# A helical minibinder against a Crinkler effector N-terminal domain

The target is a Crinkler effector protein N-terminal domain-containing protein from Agaricales.

Target sequence: MKLNCLIEGESDVFVVPVGPEDVVSDLKKSIQSERVLGSLKDIDPHTLALWKPKNLNLIAAKPRNALVEHIGFLGDELSKFADELEAVDSVFSIFSTQPLRDYIHIIVKVPRTSE

Starting binder, 65 residues: SSPAERQRIELIRIYSEMIGVFSRKLQEVVRAIEAGRISRARFRKLARQLTGLIADHTAKIRALL

Here is the predicted structure of the unmutated complex.
């Protein structure tokens, strides 16, 4: 199965493959690995928050220039339109079939250096 | 009603809620320019983006009717 991922605040959609045995914790590691040379350098995968849109046809993956504004303007209200995934949940239980390629499946929230 | 119809109604509800969020953000932007907190150039940029998102989601609702 392949999931279209987007880091909140970015416009670069990237694809992460997932296997039938994967839990959300495995998905976080795969996401971090995909962007280890970029924005997820030095990020502990377990600190990533993964959000699934309540409807998988809600957020179109194109045009890319609209994604930053679309997600950015939702701001603190993202939870009204997406659910945060739990680390131990089976990815195949969350995504029972291959979701449509034209949409965002996972929004990735990166912790800030807010300490 | 059918599962497909329930799905369609749910999408309309979600798009309507998103329009509400964008409309409230636009009100904030208007208050910001009125208070002199943002430039006219910044105001025009944000207002164009927000009204575009509202129009896009309105069109999505109309396509489901």
């Amino acid at each position: 199965m392949k999931l279209n991922c987007l880091i909140e605040g970015e416009s670069d959609v990237f694809v992460v493959p997932v296997g039938p045995e994967d839990v959300v914790s495995d998905l976080k590691k795969s996401i971090q690995s995909e962007r280890v040379l970029g924005s997820l350098k030095d990020i502990d995968p377990h600190t990533l928050a993964l959000w699934k849109p309540k409807n998988l046809n809600l957020i179109a993956a194109k045009p890319r220039n609209a994604l930053v504004e679309h997600i950015g303007f939702l701001g603190d209200e993202l939870s009204k339109f997406a659910d945060e995934l739990e680390a131990v949940d089976s990815v195949f239980s969350i995504f029972s079939t291959q979701p449509l390629r034209d949409y965002i499946h996972i929004i990735v929230k990166v912790p800030r250096t807010s300490e | 009603s059918s599962p497909a119809e329930r799905q369609r109604i749910e999408l309309i509800r979600i798009y309507s809620e998103m329009i509400g969020v964008f409309s409230r953000k636009l009100q904030e932007v208007v208050r910001a320019i009125e208070a002199g907190r943002i430039s006219r150039a910044r105001f025009r940029k944000l207002a164009r983006q927000l009204t575009g998102l509202i129009a896009d989601h309105t069109a999505k609702i109309r396509a489901l009717l």

All structures and binding effects described here are computed, not measured.

The binder meets the target with two helices. On helix 1, L11, I14 and Y15 lie against a target loop carrying N55 and L58. Further along, E17, M18, V21 and F22 cover a largely hydrophobic patch that includes target F73, L74 and F81, and R24 forms a salt bridge with target E77. Helix 2 brings L46, Q49, L50 and L53 around target F73. Each candidate is built on the running best and compared with it.

## Around target F73

Under E17→K + Q49→R + L50→F, interaction with the target is predicted to be disfavoured. Originally E17 rests on target F81, Q49 hydrogen-bonds to target E69, and both Q49 and L50 touch target F73. The candidate has no reliable pose, and a charge reversal cannot be separated from two larger side chains.

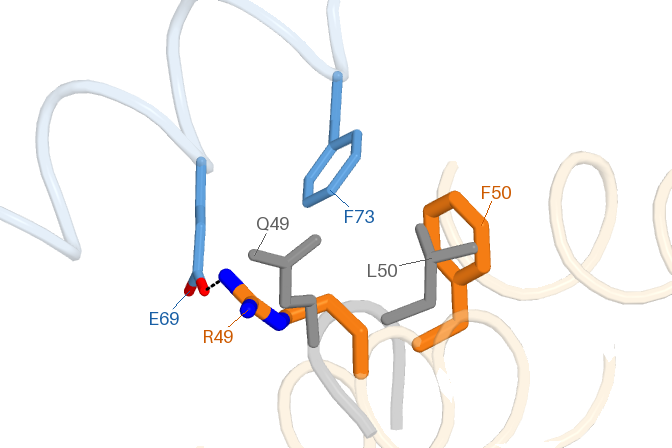
Q49→R and L50→F beside target E69 and F73, with old side chains gray, new ones orange and target residues blue. These views use one predicted model apiece and draw its polar contacts as dashes; the text counts only contacts that most of the models share.

If K25→L is introduced, binding is expected to weaken. The lysine only grazes target F73, yet with leucine the binder finds no convincing placement. The positive charge may matter more than that light contact suggests.

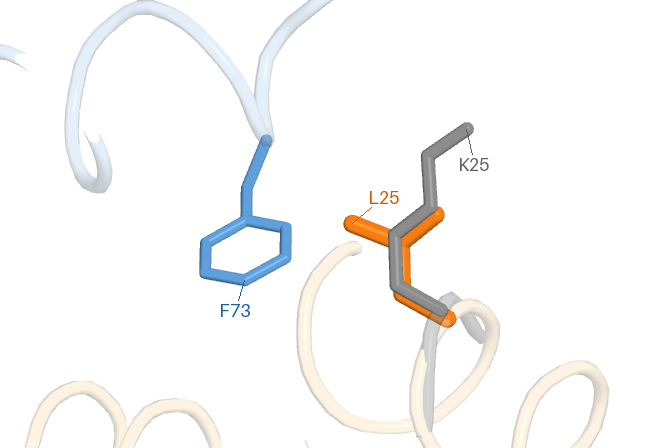
K25→L near target F73, laid onto the earlier design's pose.

F22→M leaves predicted binding about where it was. Methionine keeps the contact with target F73 but loses target L74. Meanwhile binder K25 settles against F73, and binder E17 pairs with target K80 while nearing the like-charged E77. These changes may offset each other, and the starting design remains the running best.

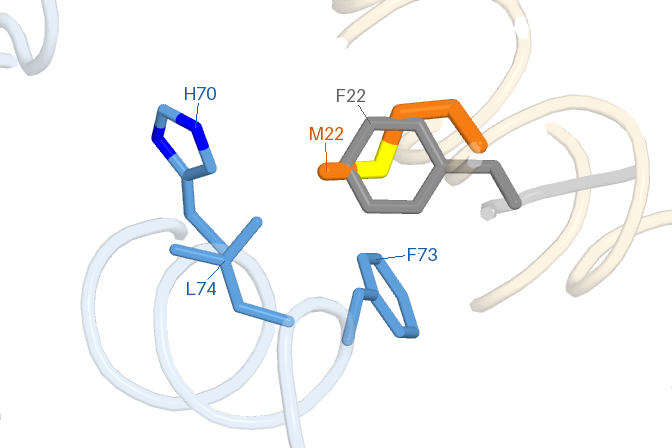
F22→M with target H70, F73 and L74.

For F22→L + K25→L + L50→N, the computed call is unfavourable, with no dependable pose. All three positions border target F73. Shrinking one hydrophobic side chain and making another polar could loosen that packing, but K25→L is already costly alone.

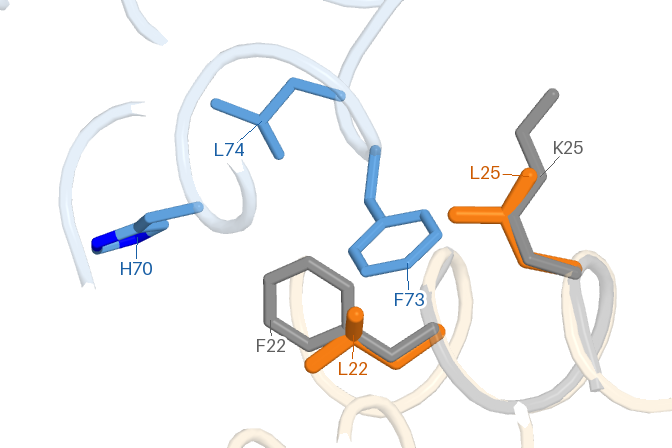
K25→L and F22→L near target H70, F73 and L74, laid onto the earlier design's pose.

## Helix 1, from the N55 loop to E77

Modelling suggests that with I14→F + K25→R the binder gains a great deal of affinity. Where isoleucine touches target L58 and F81, phenylalanine also reaches K54 and N55. R25 packs against target F73, hydrogen-bonds to the backbone of F73 and L74, and forms salt bridges with target D76 and E77, much as one expects of a guanidinium group with several donors. Binder E10 also gains a hydrogen bond to target N55, and binder L11 reaches target N57. Either substitution could contribute, and both go forward in the new running best.

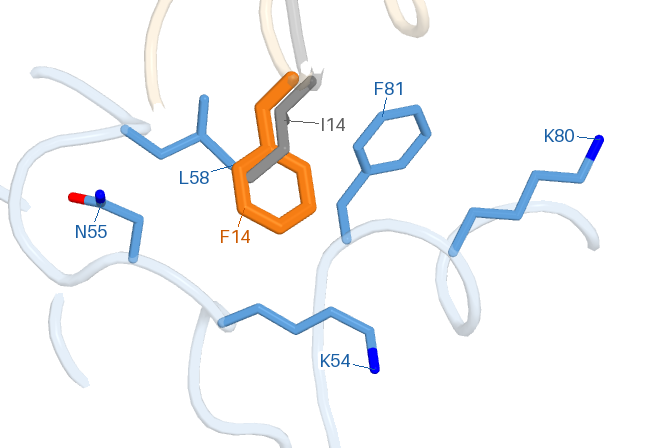
I14→F among target K54, N55, L58, K80 and F81.

With E17→D + F22→P, the modelled interaction is strongly disfavoured and no clear pose emerges. E17 sits on target F81, while F22 now covers target H70, F73 and L74. Proline removes both that ring and a backbone hydrogen-bond donor in mid-helix, making it the likelier cause, though it is not isolated.

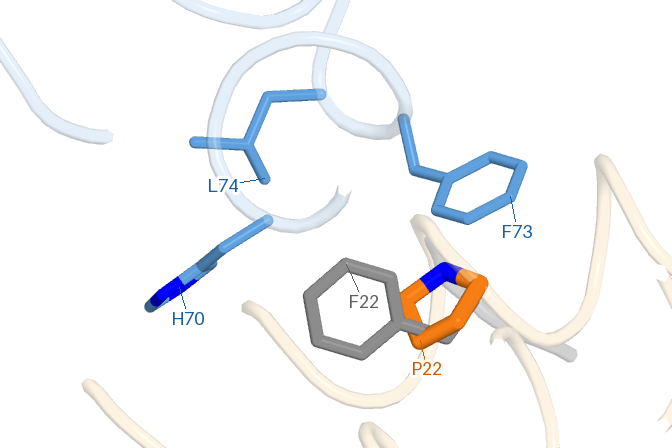
F22→P near target H70, F73 and L74, laid onto the earlier design's pose.

If L11→T + F22→S is introduced, predicted binding weakens sharply. L11 lies against target N55, N57 and L58, and F22 against the F73 patch. Small polar side chains probably leave both surfaces poorly covered, although the pose is too uncertain to show it.

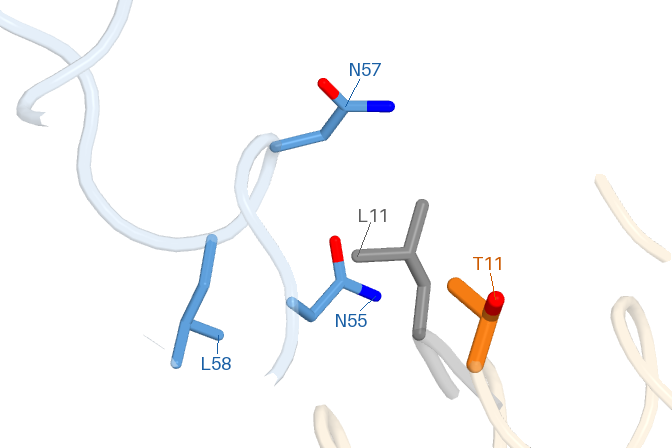
L11→T beside target N55, N57 and L58.

F14→E shifts predicted binding far in the unfavourable direction. Of the ring's partners, target K54, N55, L58 and F81, glutamate keeps only L58, and the hydrogen bond from binder E10 to N55 disappears. Even with lysines nearby, this site appears to want a broad nonpolar face rather than a carboxylate.

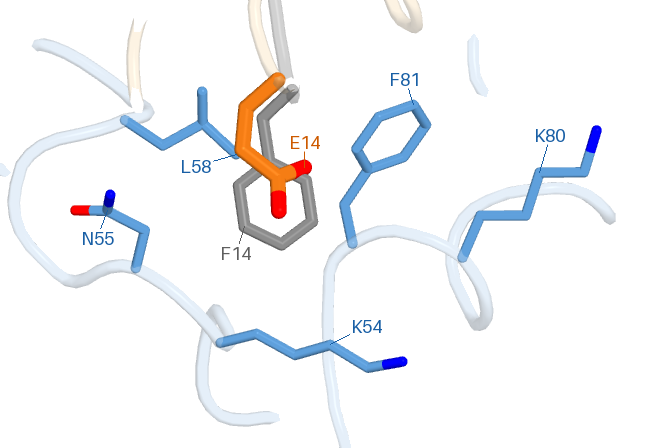
F14→E among target K54, N55, L58, K80 and F81.

For F14→L + R25→L, the computed verdict is strongly unfavourable, and the binder has no trustworthy placement. Leucine offers less surface than the ring between target K54 and F81, and it cannot make arginine's hydrogen bonds or its salt bridges to target D76 and E77. Either loss could matter.

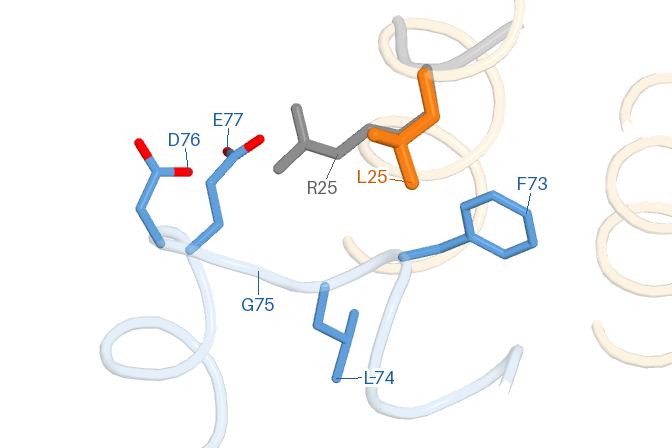
R25→L near target F73, L74, G75, D76 and E77, laid onto the earlier design's pose.

## The E77 edge and the F73 patch

With R24→Y + L46→F, the binder loses much of its modelled affinity. Tyrosine relieves R24's proximity to positive target K80 but gives up the salt bridge to target E77, while phenylalanine adds bulk where L46 meets target F73. Without a reliable pose, lost charge and crowding both remain possible explanations.

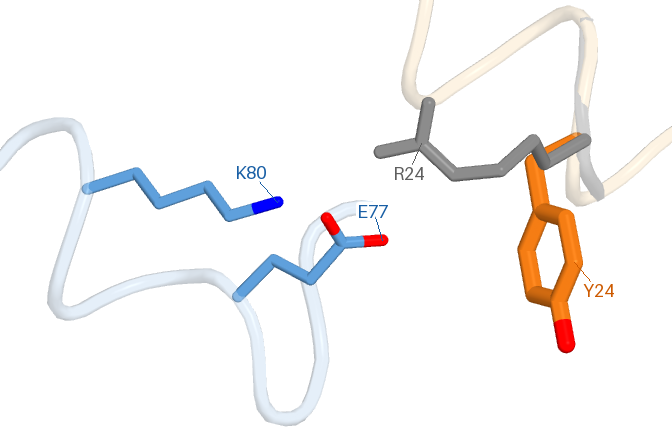
R24→Y near target E77 and K80, laid onto the earlier design's pose.

Under E17→D + F22→L + R25→Q, interaction is predicted to be heavily disfavoured, again without a settled pose. The side chains on target F81 and the F73 patch both shrink, and glutamine cannot replace R25's charge pairing with target D76 and E77. The result fits a preference for positive charge at binder position 25 without proving it.

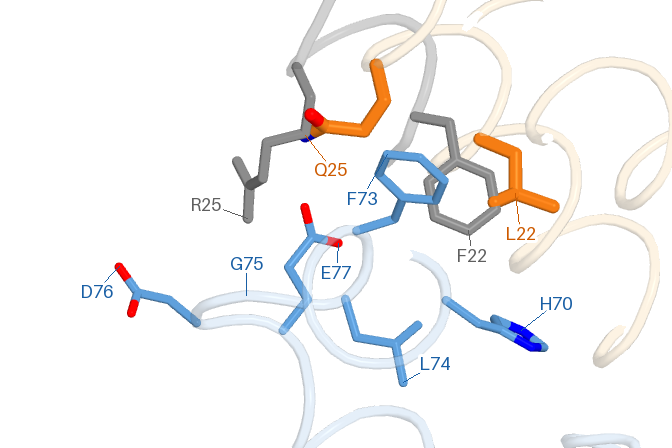
R25→Q and F22→L with target H70, F73, L74, G75, D76 and E77.

## The N55 loop and neighbouring contacts

If E10→Y is introduced, binding is expected to weaken greatly. Tyrosine lies against target N55 without making glutamate's hydrogen bond. Binder L11 also loses N55, and binder H57 loses target H70. The bulky ring may disturb how the whole binder sits.

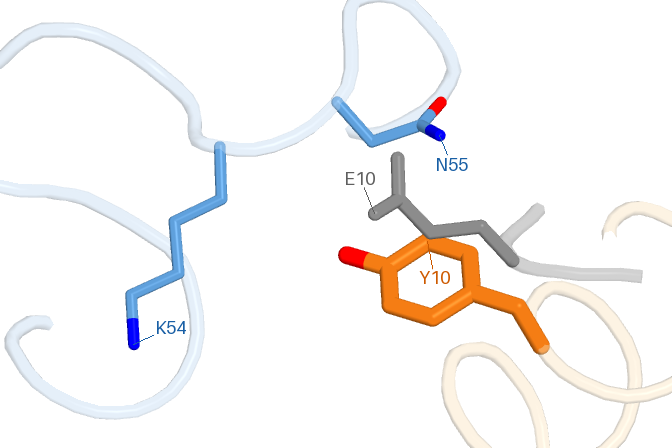
E10→Y beside target K54 and N55.

L11→I shifts predicted binding favourably. Locally this is surprising, because leucine packs against target N55, N57 and L58, whereas isoleucine only brushes the asparagines. Elsewhere, binder Y15 gains a hydrogen bond to the target L58 backbone, and binder M18 and Q49 reach target L67 and H70, respectively. Binder M18, F22 and R25 give up packing on target L74, H70 and F73, in that order. A small reseating may explain the gain, and I11 joins the running best.

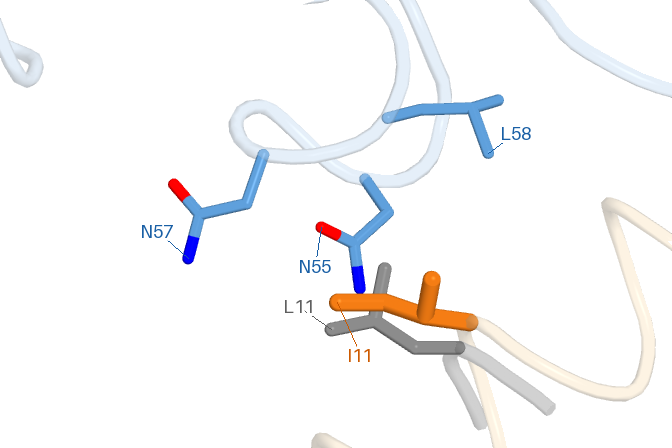
L11→I beside target N55, N57 and L58.

The computed call on Q7→N + E10→D is unfavourable. N7 keeps glutamine's hydrogen bond to target N55, and D10 makes one where E10 now hardly touches. However, the newly gained contacts of binder Y15, M18 and Q49 vanish as some older ones return. Perhaps the shorter side chains reach N55 only by shifting the binder.

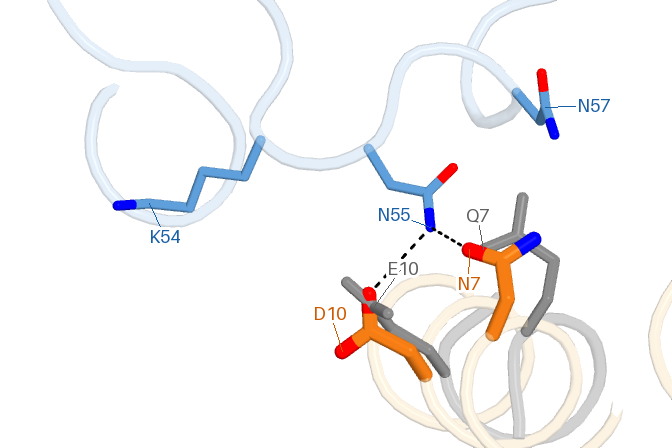
Q7→N and E10→D beside target K54, N55 and N57.

Modelling suggests that with I11→L + E17→D + H57→T the binder gains affinity. L11 restores packing against target N55, N57 and L58, and binder M18 recovers target L74. D17 stays on target F81 but loses the salt bridge E17 was making with target K80. T57 has no steady contact, where histidine grazed target N65 and L67.

All three enter the running best. Since the earlier L11 design is now surpassed by one differing only at positions 17 and 57, that pair appears helpful together, though its own contacts do not explain why. Aspartate at 17 is evidently tolerable, at least in this context.

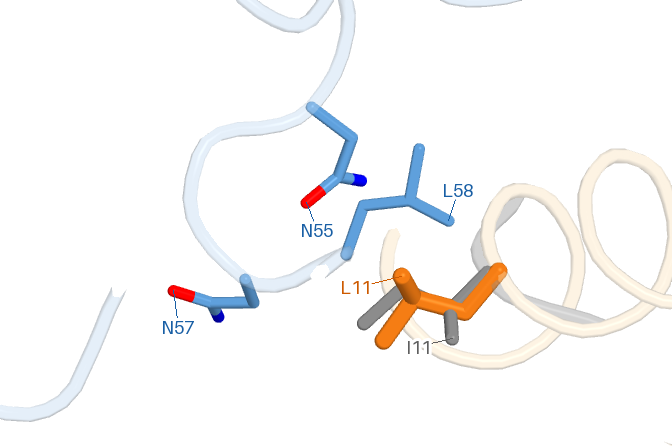
I11→L beside target N55, N57 and L58.

With Q7→E + V21→I, the predicted interaction is strongly disfavoured. E7 still hydrogen-bonds to target N55, and I21 touches target L74, E77 and F81 just as valine does. The contacts leave the loss unexplained, and neither the added charge nor the added bulk is tested alone.

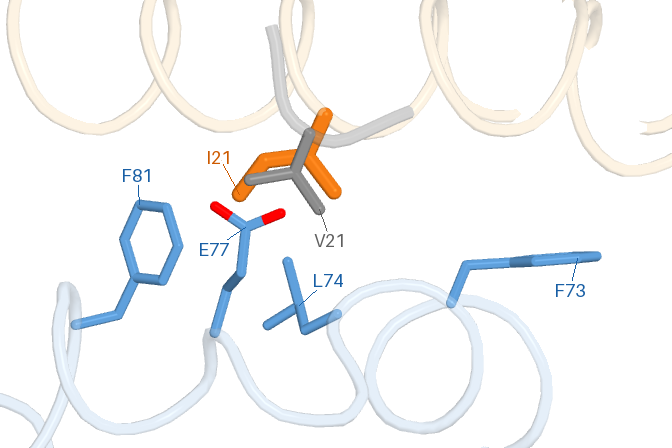
V21→I among target F73, L74, E77 and F81.

## The whole interface

The best design overall carries I14→F + E17→D + K25→R + H57→T. Its interface is confidently modelled, and it is predicted to bind far better than the start.

Final binder: SSPAERQRIELIRFYSDMIGVFSRRLQEVVRAIEAGRISRARFRKLARQLTGLIADTTAKIRALL

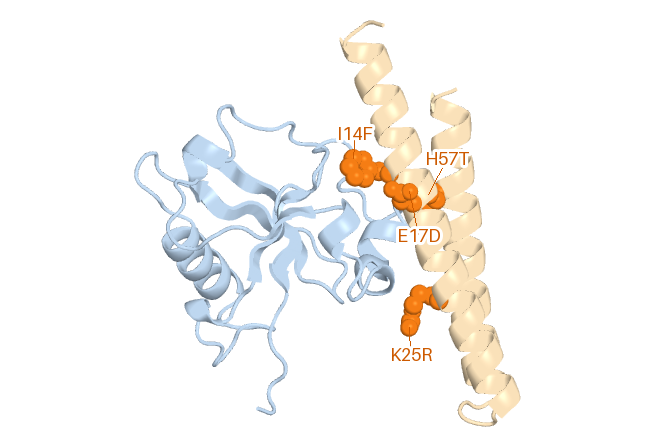
The final complex, with the target pale blue, the binder pale orange and side chains that differ from the start as orange spheres.

The predictions favour a hydrophobic stripe along binder helix 1, with an aromatic F14 spanning the target's N55 loop and F81. Leucine or isoleucine suits position 11, and phenylalanine or methionine suits 22. Binder Y15, M18 and V21 complete the stripe, while L46, Q49, L50 and L53 surround target F73, though none of these is varied alone.

At the edges, the predictions favour binder Q7 and E10 hydrogen-bonding to target N55, R24 pairing with target E77, and D17 together with T57. Position 25 appears to prefer a positive side chain, although R25's salt bridges are not among the final model's contacts. The clearest things to avoid are glutamate at 14, tyrosine at 10 and leucine at 25. Proline or serine at 22, and extra bulk at 21, 46 or 50, are also suspect, but only on the evidence of combined substitutions.